Scientist: The target is an Activator of Hsp90 ATPase homologue 1/2-like C-terminal domain-containing protein from Alphaproteobacteria.

Target sequence: MSERIEQEEIINASAADIYAALTQADIFREMTGPPAEISADEGGEFSLFGGFITGRNIELVSGVRLVQAWRSKSWDEGVYSVVLFTFEEADGKTLVKLVHTGFPVDQKPHLEEGWHKNYWSNLSQKFG

Starting minibinder: SMFAELAKKLEKAKNPEERFVIIVKFLVYIEINMEKYKDDPEVQKLLEDFEDALWEAFKEVRKQ

Predicted structure:
């Protein structure tokens, strides 16, 4: 069984708004700062954080689930991991859950920190 | 039945990109089912074996 990262955050926004921030290039770029390109279709490619993170959107169920094949530019060519986001909205807020599997084992501490610094921190700052 | 459904979808896939998408979807289905059946060790073992096979298949497709 491959190593896994499980994280979750309560974000002060609707599931739809958070989902849009993760799937629309202009919103992602505005939220995070560096250039972002996103094709929000099955198999559509993305390049995030100025190209440090690339991959493909695999399953897009708006406001419910986002599945990505996801990699760091620093990984050997062709090496992808799997990212699963799920969204559970309640009381004007959303519990966003992350499951990340298949990454190189030595990357786990870097990735756990990176999810906090580059995703959760930005989402919380954007949505309050 | 999940294995049989995967085999059918892979047979219909026309190129490596389609196989890539199919395999990742099934890796996620396994993840969801591992959580759903977390208290059933026989199901966990079957899902782990299936996951291992899927990661091997994924490595093959990633190089195409």
């Amino acid at each position: 069984m491959s190593e896994r990262i499980e994280q979750e955050e309560i974000i002060n926004a609707s599931a739809a708004d958070i989902y849009a921030a993760l799937t629309q290039a202009d919103i992602f770029r505005e939220m995070t700062g560096p250039p972002a390109e996103i094709s929000a279709d099955e198999g559509g490619e993305f390049s995030l954080f100025g190209g440090f993170i690339t991959g493909r959107n695999i399953e897009l169920v708006s406001g419910v689930r986002l599945v990505q094949a996801w990699r760091s530019k620093s990984w050997d060519e062709g090496v992808y991991s799997v990212v699963l986001f799920t969204f559970e909205e309640a009381d004007g807020k959303t519990l966003v859950k992350l499951v990340h599997t298949g990454f190189p084992v030595d990357q786990k501490p870097h990735l756990e920190e990176g999810w906090h610094k580059n995703y959760w921190s930005n989402l919380s700052q954007k949505f309050g | 039945s999940m294995f049989a459904e995967l085999a059918k979808k892979l047979e219909k896939a026309k190129n490596p990109e389609e196989r890539f998408v199919i395999i990742v979807k099934f890796l996620v289905y396994i993840e969801i089912n591992m959580e759903k059946y977390k208290d059933d060790p026989e199901v966990q073992k079957l899902l782990e074996d299936f996951e291992d096979a899927l990661w091997e298949a994924f490595k093959e497709v990633r190089k195409q």

Colleague: Every structure and every effect of a swap here is inferred from computer predictions, not measured.

Scientist: In the first round, do E31Q and M34L in the binder's second helix do anything to binding?

Colleague: Yes, they're predicted to strengthen it, and both are kept. E31 forms a salt bridge with target R4 but lies near the like-charged target E6. Neutral Q31 hydrogen-bonds to R4 and rests against target V99 and T101, probably relieving that repulsion. Binder position 34 only grazes the target, before and after.

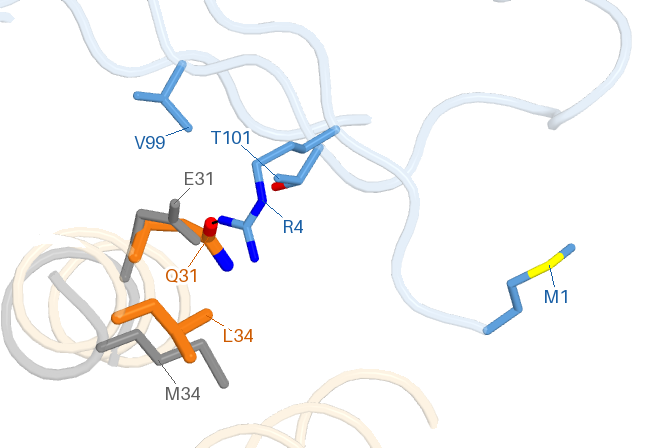
E31Q and M34L near target R4, V99 and T101, with old side chains gray, new ones orange and target residues blue. These views use one predicted model apiece and draw its polar contacts as dashes; the description keeps to bonds found in a majority of the models.

Scientist: Do V21I and E48K leave the target bound more firmly than the best design so far does?

Colleague: Yes, more firmly in the model, so both carry forward. I21 meets target E42 and I58 as valine does, and its extra carbon may fill the space better. Binder position 48, in the third helix, has no lasting contact either way. Binder R62 also reaches target V79 now.

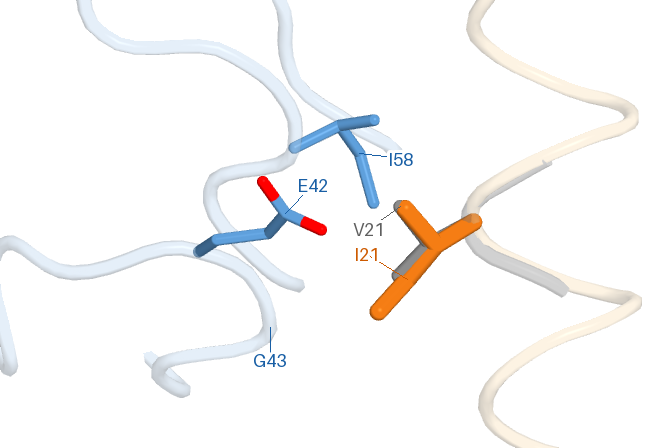
V21I beside target E42, G43 and I58.

Scientist: What do E17D, V24I and V28P do to affinity?

Colleague: They sharply reduce predicted affinity, leaving no reliable placement for the binder. Beforehand, E17 pairs with target R56, V24 lies against target I58 and V82, and V28 against target V67 and L84. Proline is the chief suspect, since it disrupts helical hydrogen bonding, though the shorter aspartate could also lose its reach.

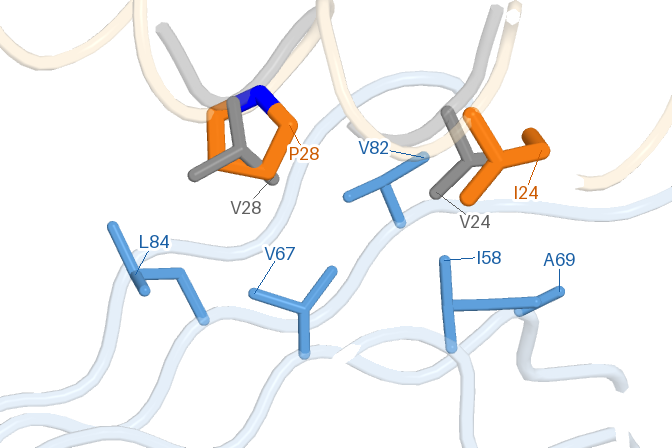
V24I and V28P near target I58, V67, V82 and L84.

Scientist: Does combining F20I, V24I and R62Y affect binding?

Colleague: Yes, it's predicted to weaken it. F20's ring covers target I58, A69 and Y80, whereas I20 makes no stable contact. I24 adds target A69. Y62 stays near target G78 and Y80 but gives up arginine's hydrogen bond to the Y80 backbone. Losing the ring may cost more than the new contacts repay.

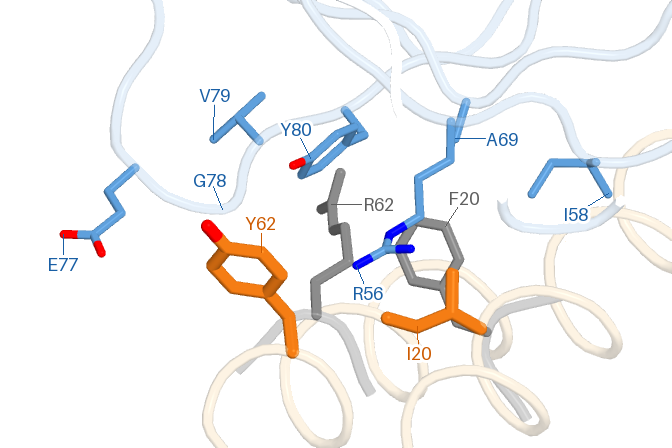
R62Y and F20I near target I58, A69, G78 and Y80.

Scientist: Is the target held more firmly with F20Y and I21Y?

Colleague: No, far less firmly by prediction, and no convincing complex forms. F20 and I21 both lean on target I58. A hydroxyl may be unwelcome in F20's largely nonpolar surroundings, or a ring may be too big for position 21.

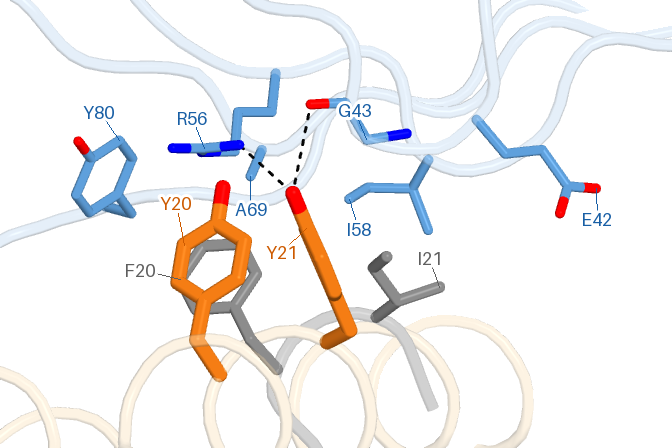
F20Y and I21Y near target E42, I58, A69 and Y80.

Scientist: Where do Q31M and E51D take affinity?

Colleague: Far down, in the predictions. M31 spreads over target V82, L84, V99 and T101 but loses glutamine's hydrogen bond to target R4. D51 settles against target M1, which E51 only brushes. Extra nonpolar contact may be a poor trade for a polar partner to R4, though D51 could share the blame.

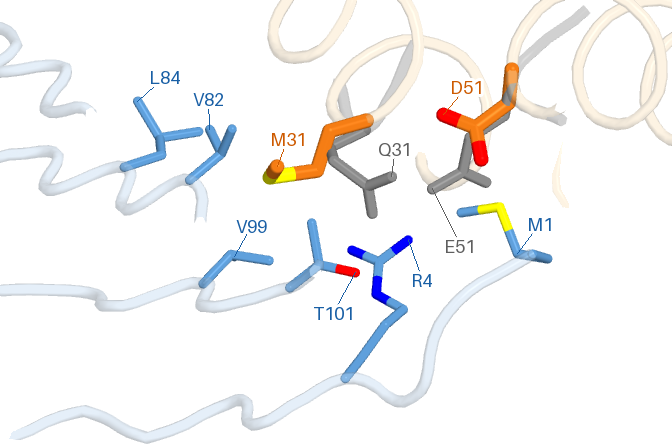
Q31M and E51D near target M1, R4, V99 and T101.

Scientist: Do I21M and V28L make any difference to binding?

Colleague: Yes, they're expected to weaken it greatly, and the binder's position becomes uncertain. Both lengthen a side chain already touching the target, I21 at target E42 and I58, V28 at target V67 and L84. Crowding is plausible at either site.

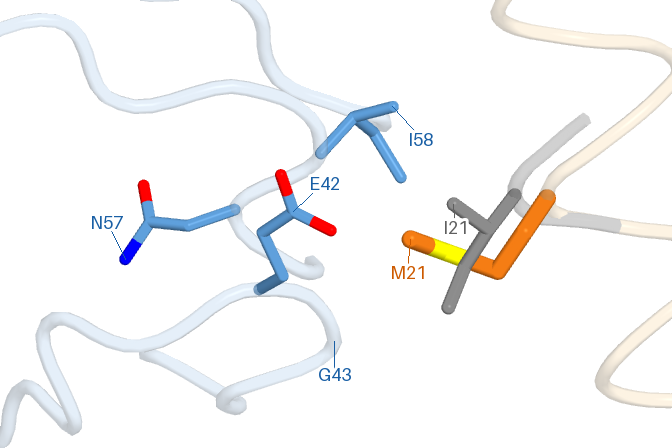
I21M beside target E42, G43 and I58.

Scientist: Do F20L and R62W give a firmer hold than the best design so far?

Colleague: No, the modelled hold is looser. L20 keeps target I58 and A69 but misses target Y80, suggesting that phenylalanine's reach matters. W62 touches target G78 and Y80 without arginine's hydrogen bond to the backbone. Binder Q31 also shifts its hydrogen bond from target R4 to T101.

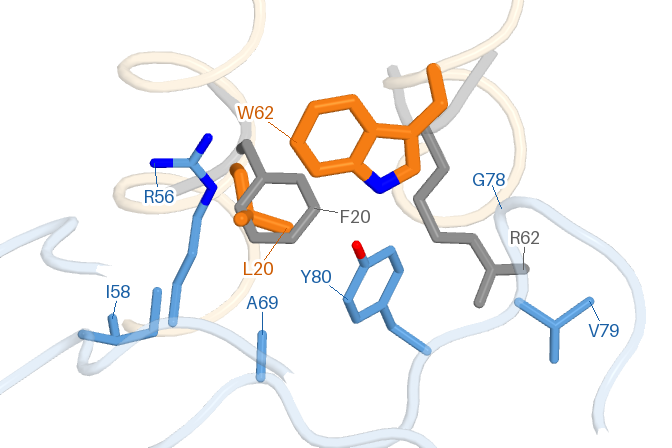
R62W and F20L near target I58, A69, G78 and Y80.

Scientist: What happens to affinity with F20A, K25E and Q31R?

Colleague: Predicted affinity plunges, with no trustworthy arrangement left. Each swap has a likely cost. A20 removes the ring, E25 puts a negative charge where lysine pairs with target E42, and R31 puts a positive charge near target R4. Their shares can't be separated.

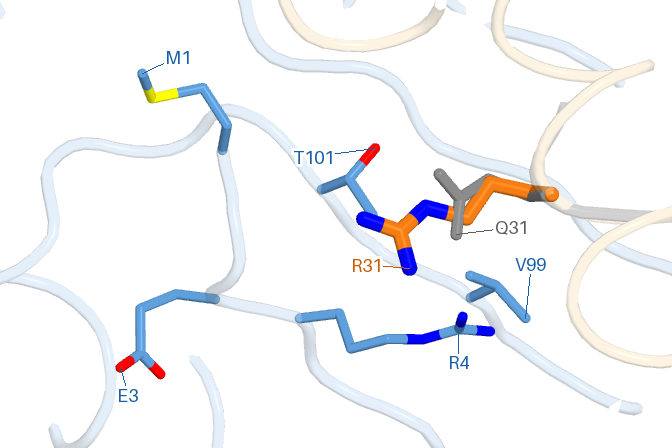
Q31R near target R4, V99 and T101, with the variant laid onto the earlier design's pose.

Scientist: Do I21L, L27T and L34V change binding at all?

Colleague: Yes, computed binding is much weaker, and the binder finds no clear seat. L21 changes the branching of the side chain facing target I58. L27 and L34 merely skim target V82 and R4, so their contacts explain little, but threonine and valine generally suit helices less well than leucine.

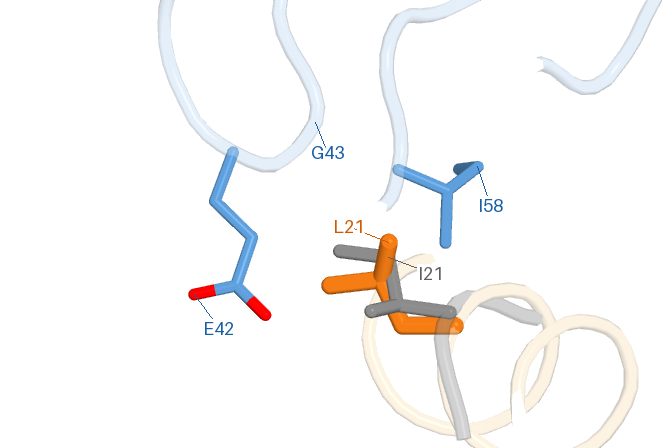
I21L beside target E42, G43 and I58.

Scientist: Would E51L and F58Y, in the third helix, tighten the grip?

Colleague: No, the predicted grip is far looser, and the binder sits differently. Binder F58 rests against target Y80, while Y58 hydrogen-bonds to target E59 instead. L51 loses glutamate's faint touch on target M1. The new hydrogen bond belongs to another arrangement, so it isn't an addition to the existing interface.

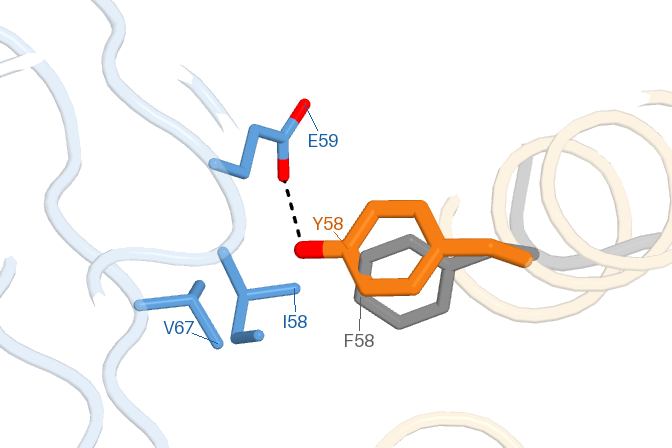
F58Y near target I58, E59 and V67, with the old binder laid onto the new pose.

Scientist: What do K25N, I32S and W55N mean for affinity?

Colleague: A large predicted loss, with no dependable model of the complex. W55 spans target M1, V82, T101 and G102, a surface asparagine is probably too small to cover. N25 can't form lysine's salt bridge with target E42, and S32 removes a nonpolar group near target L84.

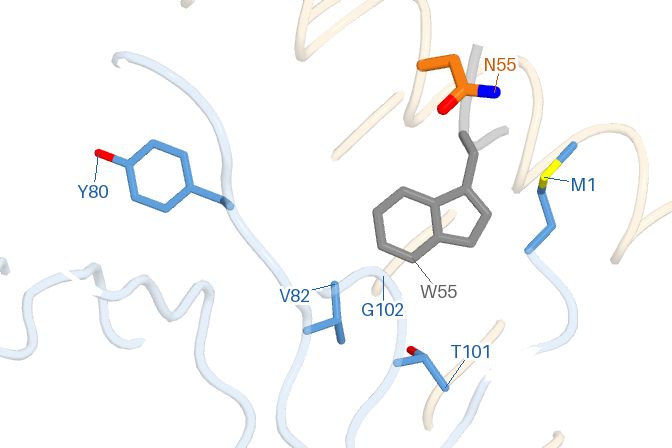
W55N near target V82, T101 and G102, with the variant laid onto the earlier design's pose.

Scientist: Do E17L, I21L and V24I have any effect on binding?

Colleague: Yes, they weaken it greatly in the model. L17 still touches target R56, but without the salt bridge. L21 keeps target I58 and loses E42, while I24 has the same neighbours as valine. Binder R62 also lets go of target Y80. The lost charge pair and altered fit at position 21 are both candidate causes.

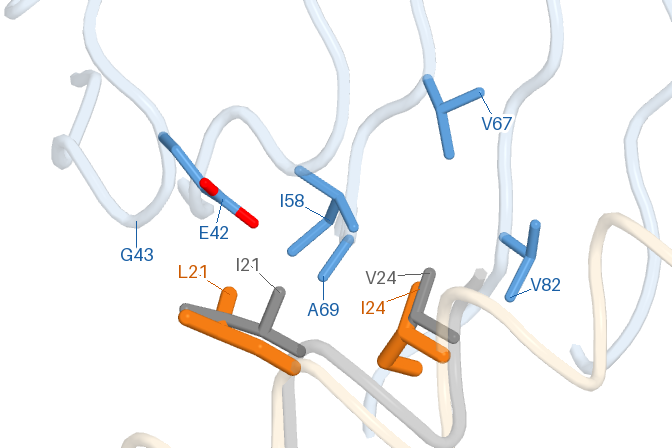
V24I and I21L near target E42, I58 and V82.

Scientist: Is the target bound more firmly with E51I, D52W and R62S?

Colleague: No, much less firmly as computed, and the docking is unresolved. Serine probably can't match R62's reach across target G78, V79 and Y80. E51 and D52 hardly meet target M1, so their contacts say little, though making both hydrophobic might disturb the binder's surface.

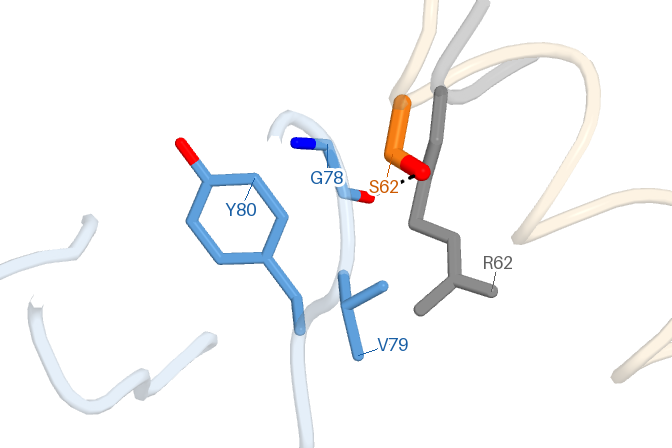
R62S near target G78, V79 and Y80.

Scientist: How does affinity respond to K25R, I32V and E51Q?

Colleague: It's predicted to fall steeply, with no credible placement. Arginine keeps the charge that lets K25 pair with target E42, and I32 and E51 only graze target L84 and M1. The contacts don't explain so large a loss from such conservative swaps.

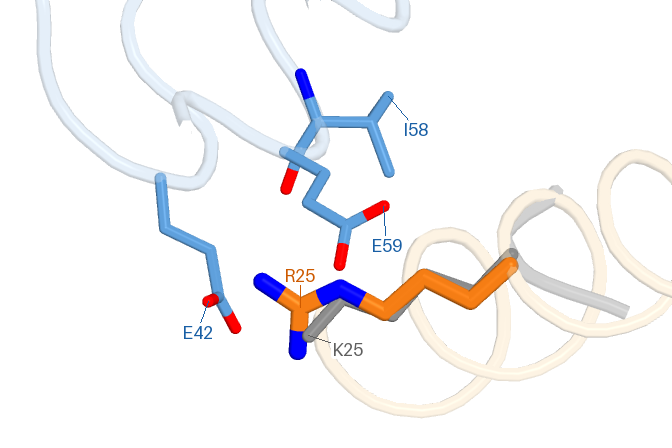
K25R near target E42, I58 and E59, with the variant laid onto the earlier design's pose.

Scientist: Does pairing I21M with I32A do anything to binding?

Colleague: Yes, predicted binding is far weaker, and the complex is poorly defined. Flexible methionine may fit against target E42 and I58 less well than isoleucine, and alanine shrinks the side chain near target L84. Methionine appears in both this loss and round seven's, but never alone.

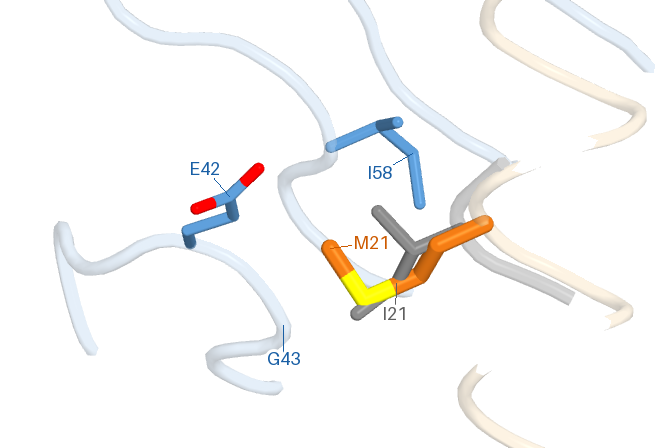
I21M beside target E42, G43 and I58.

Scientist: Do F26L, V28A and Y29H hold the target more firmly than the best design so far?

Colleague: Yes, far more firmly by prediction, and all three are kept. H29 hydrogen-bonds to target E59, where Y29 has no lasting contact. A28 keeps target V67 and gives up L84, which binder I32 now meets properly. Binder V24 gains target A69, and K25 gains target E59. Position 26 stays off the interface.

The smaller alanine may let the helix settle closer, though no swap is isolated. Binder R62 loses its hydrogen bond to target Y80, so that bond seems dispensable.

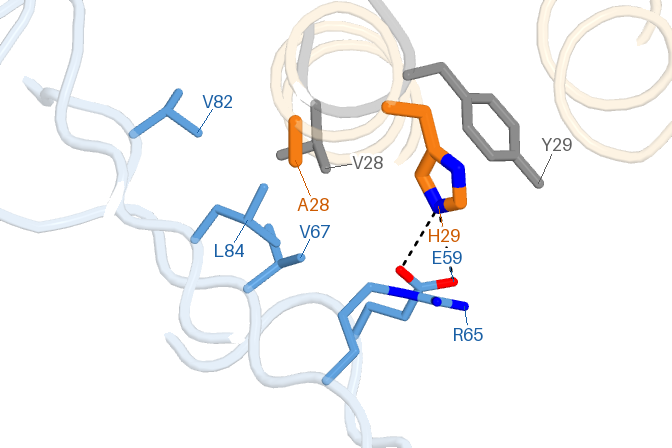
V28A and Y29H near target E59, V67 and L84.

Scientist: From that design, what do V24A, E51G and W55E do to affinity?

Colleague: They greatly reduce predicted affinity. A24 keeps target I58 but loses A69 and V82. E55 abandons tryptophan's patch at target V82, T101 and G102, and only skims target G78 and V79. Binder Q31 loses its bond to target R4. Lost nonpolar coverage probably matters, and G51, though off the interface, may loosen its helix.

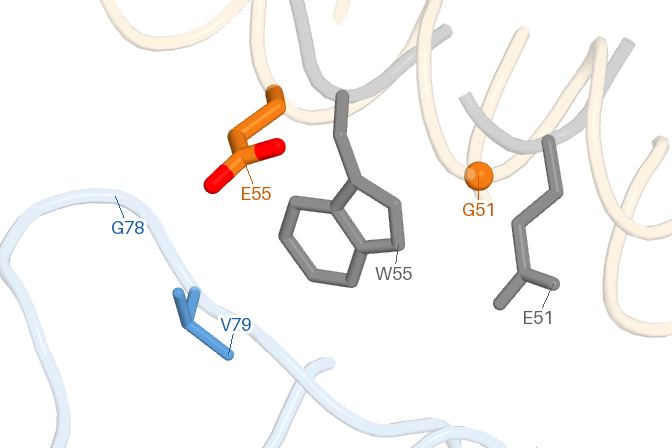
W55E and E51G with target G78 and V79, the old binder laid onto the new pose.

Scientist: Does W55E together with R62G alter binding?

Colleague: Yes, modelled binding is much weaker. Neither new residue keeps a stable contact, so both tryptophan's patch and arginine's touch on target V79 go. Binder F20 also loses target I58, and Q31 loses target V99, suggesting that the third helix helps hold the second in place.

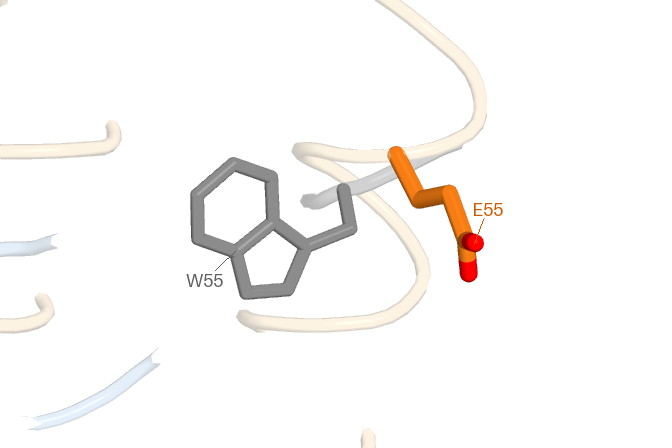
W55E with the old binder laid onto the new pose and no target residue close enough to be drawn.

Scientist: Which design comes out best overall?

Colleague: The one from round seventeen, carrying V21I, F26L, V28A, Y29H, E31Q, M34L and E48K. It's predicted to bind far better than the start, with a confidently modelled interface.

Its sequence: SMFAELAKKLEKAKNPEERFIIIVKLLAHIQINLEKYKDDPEVQKLLKDFEDALWEAFKEVRKQ

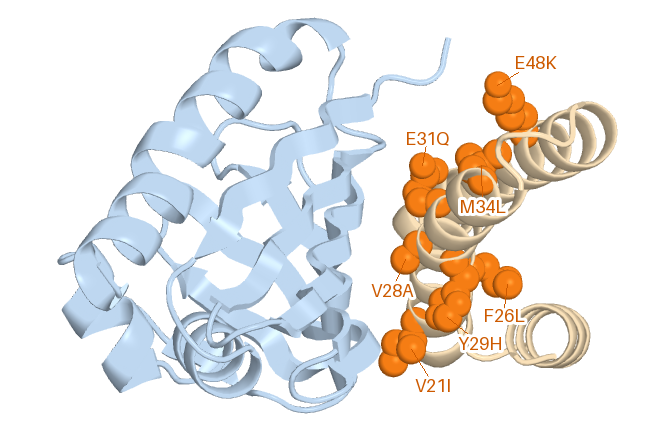
The whole final complex, with the target pale blue, the binder pale orange and side chains that differ from the start as orange spheres.

Scientist: So what does this target want from a binder?

Colleague: The predictions favor a close nonpolar fit across the target's strands at I58, V67, A69, V82 and L84. The binder's second helix supplies it with aromatic F20, branched I21 and V24, and small A28, flanked by L27 and I32. From the third helix, large W55 covers target V82, T101 and G102, while F58 and R62 meet the target's loop at Y80 and V79.

Around that core, they favor matched polar partners: binder E17 for target R56, K25 for target E42, H29 for target E59, and neutral Q31 for target R4.

They disfavor shrinking F20, V24 or W55, putting leucine, methionine or tyrosine at binder position 21, putting proline or leucine at 28, and giving up those polar pairs. Since the swaps all come in groups, these preferences are inferences from combinations.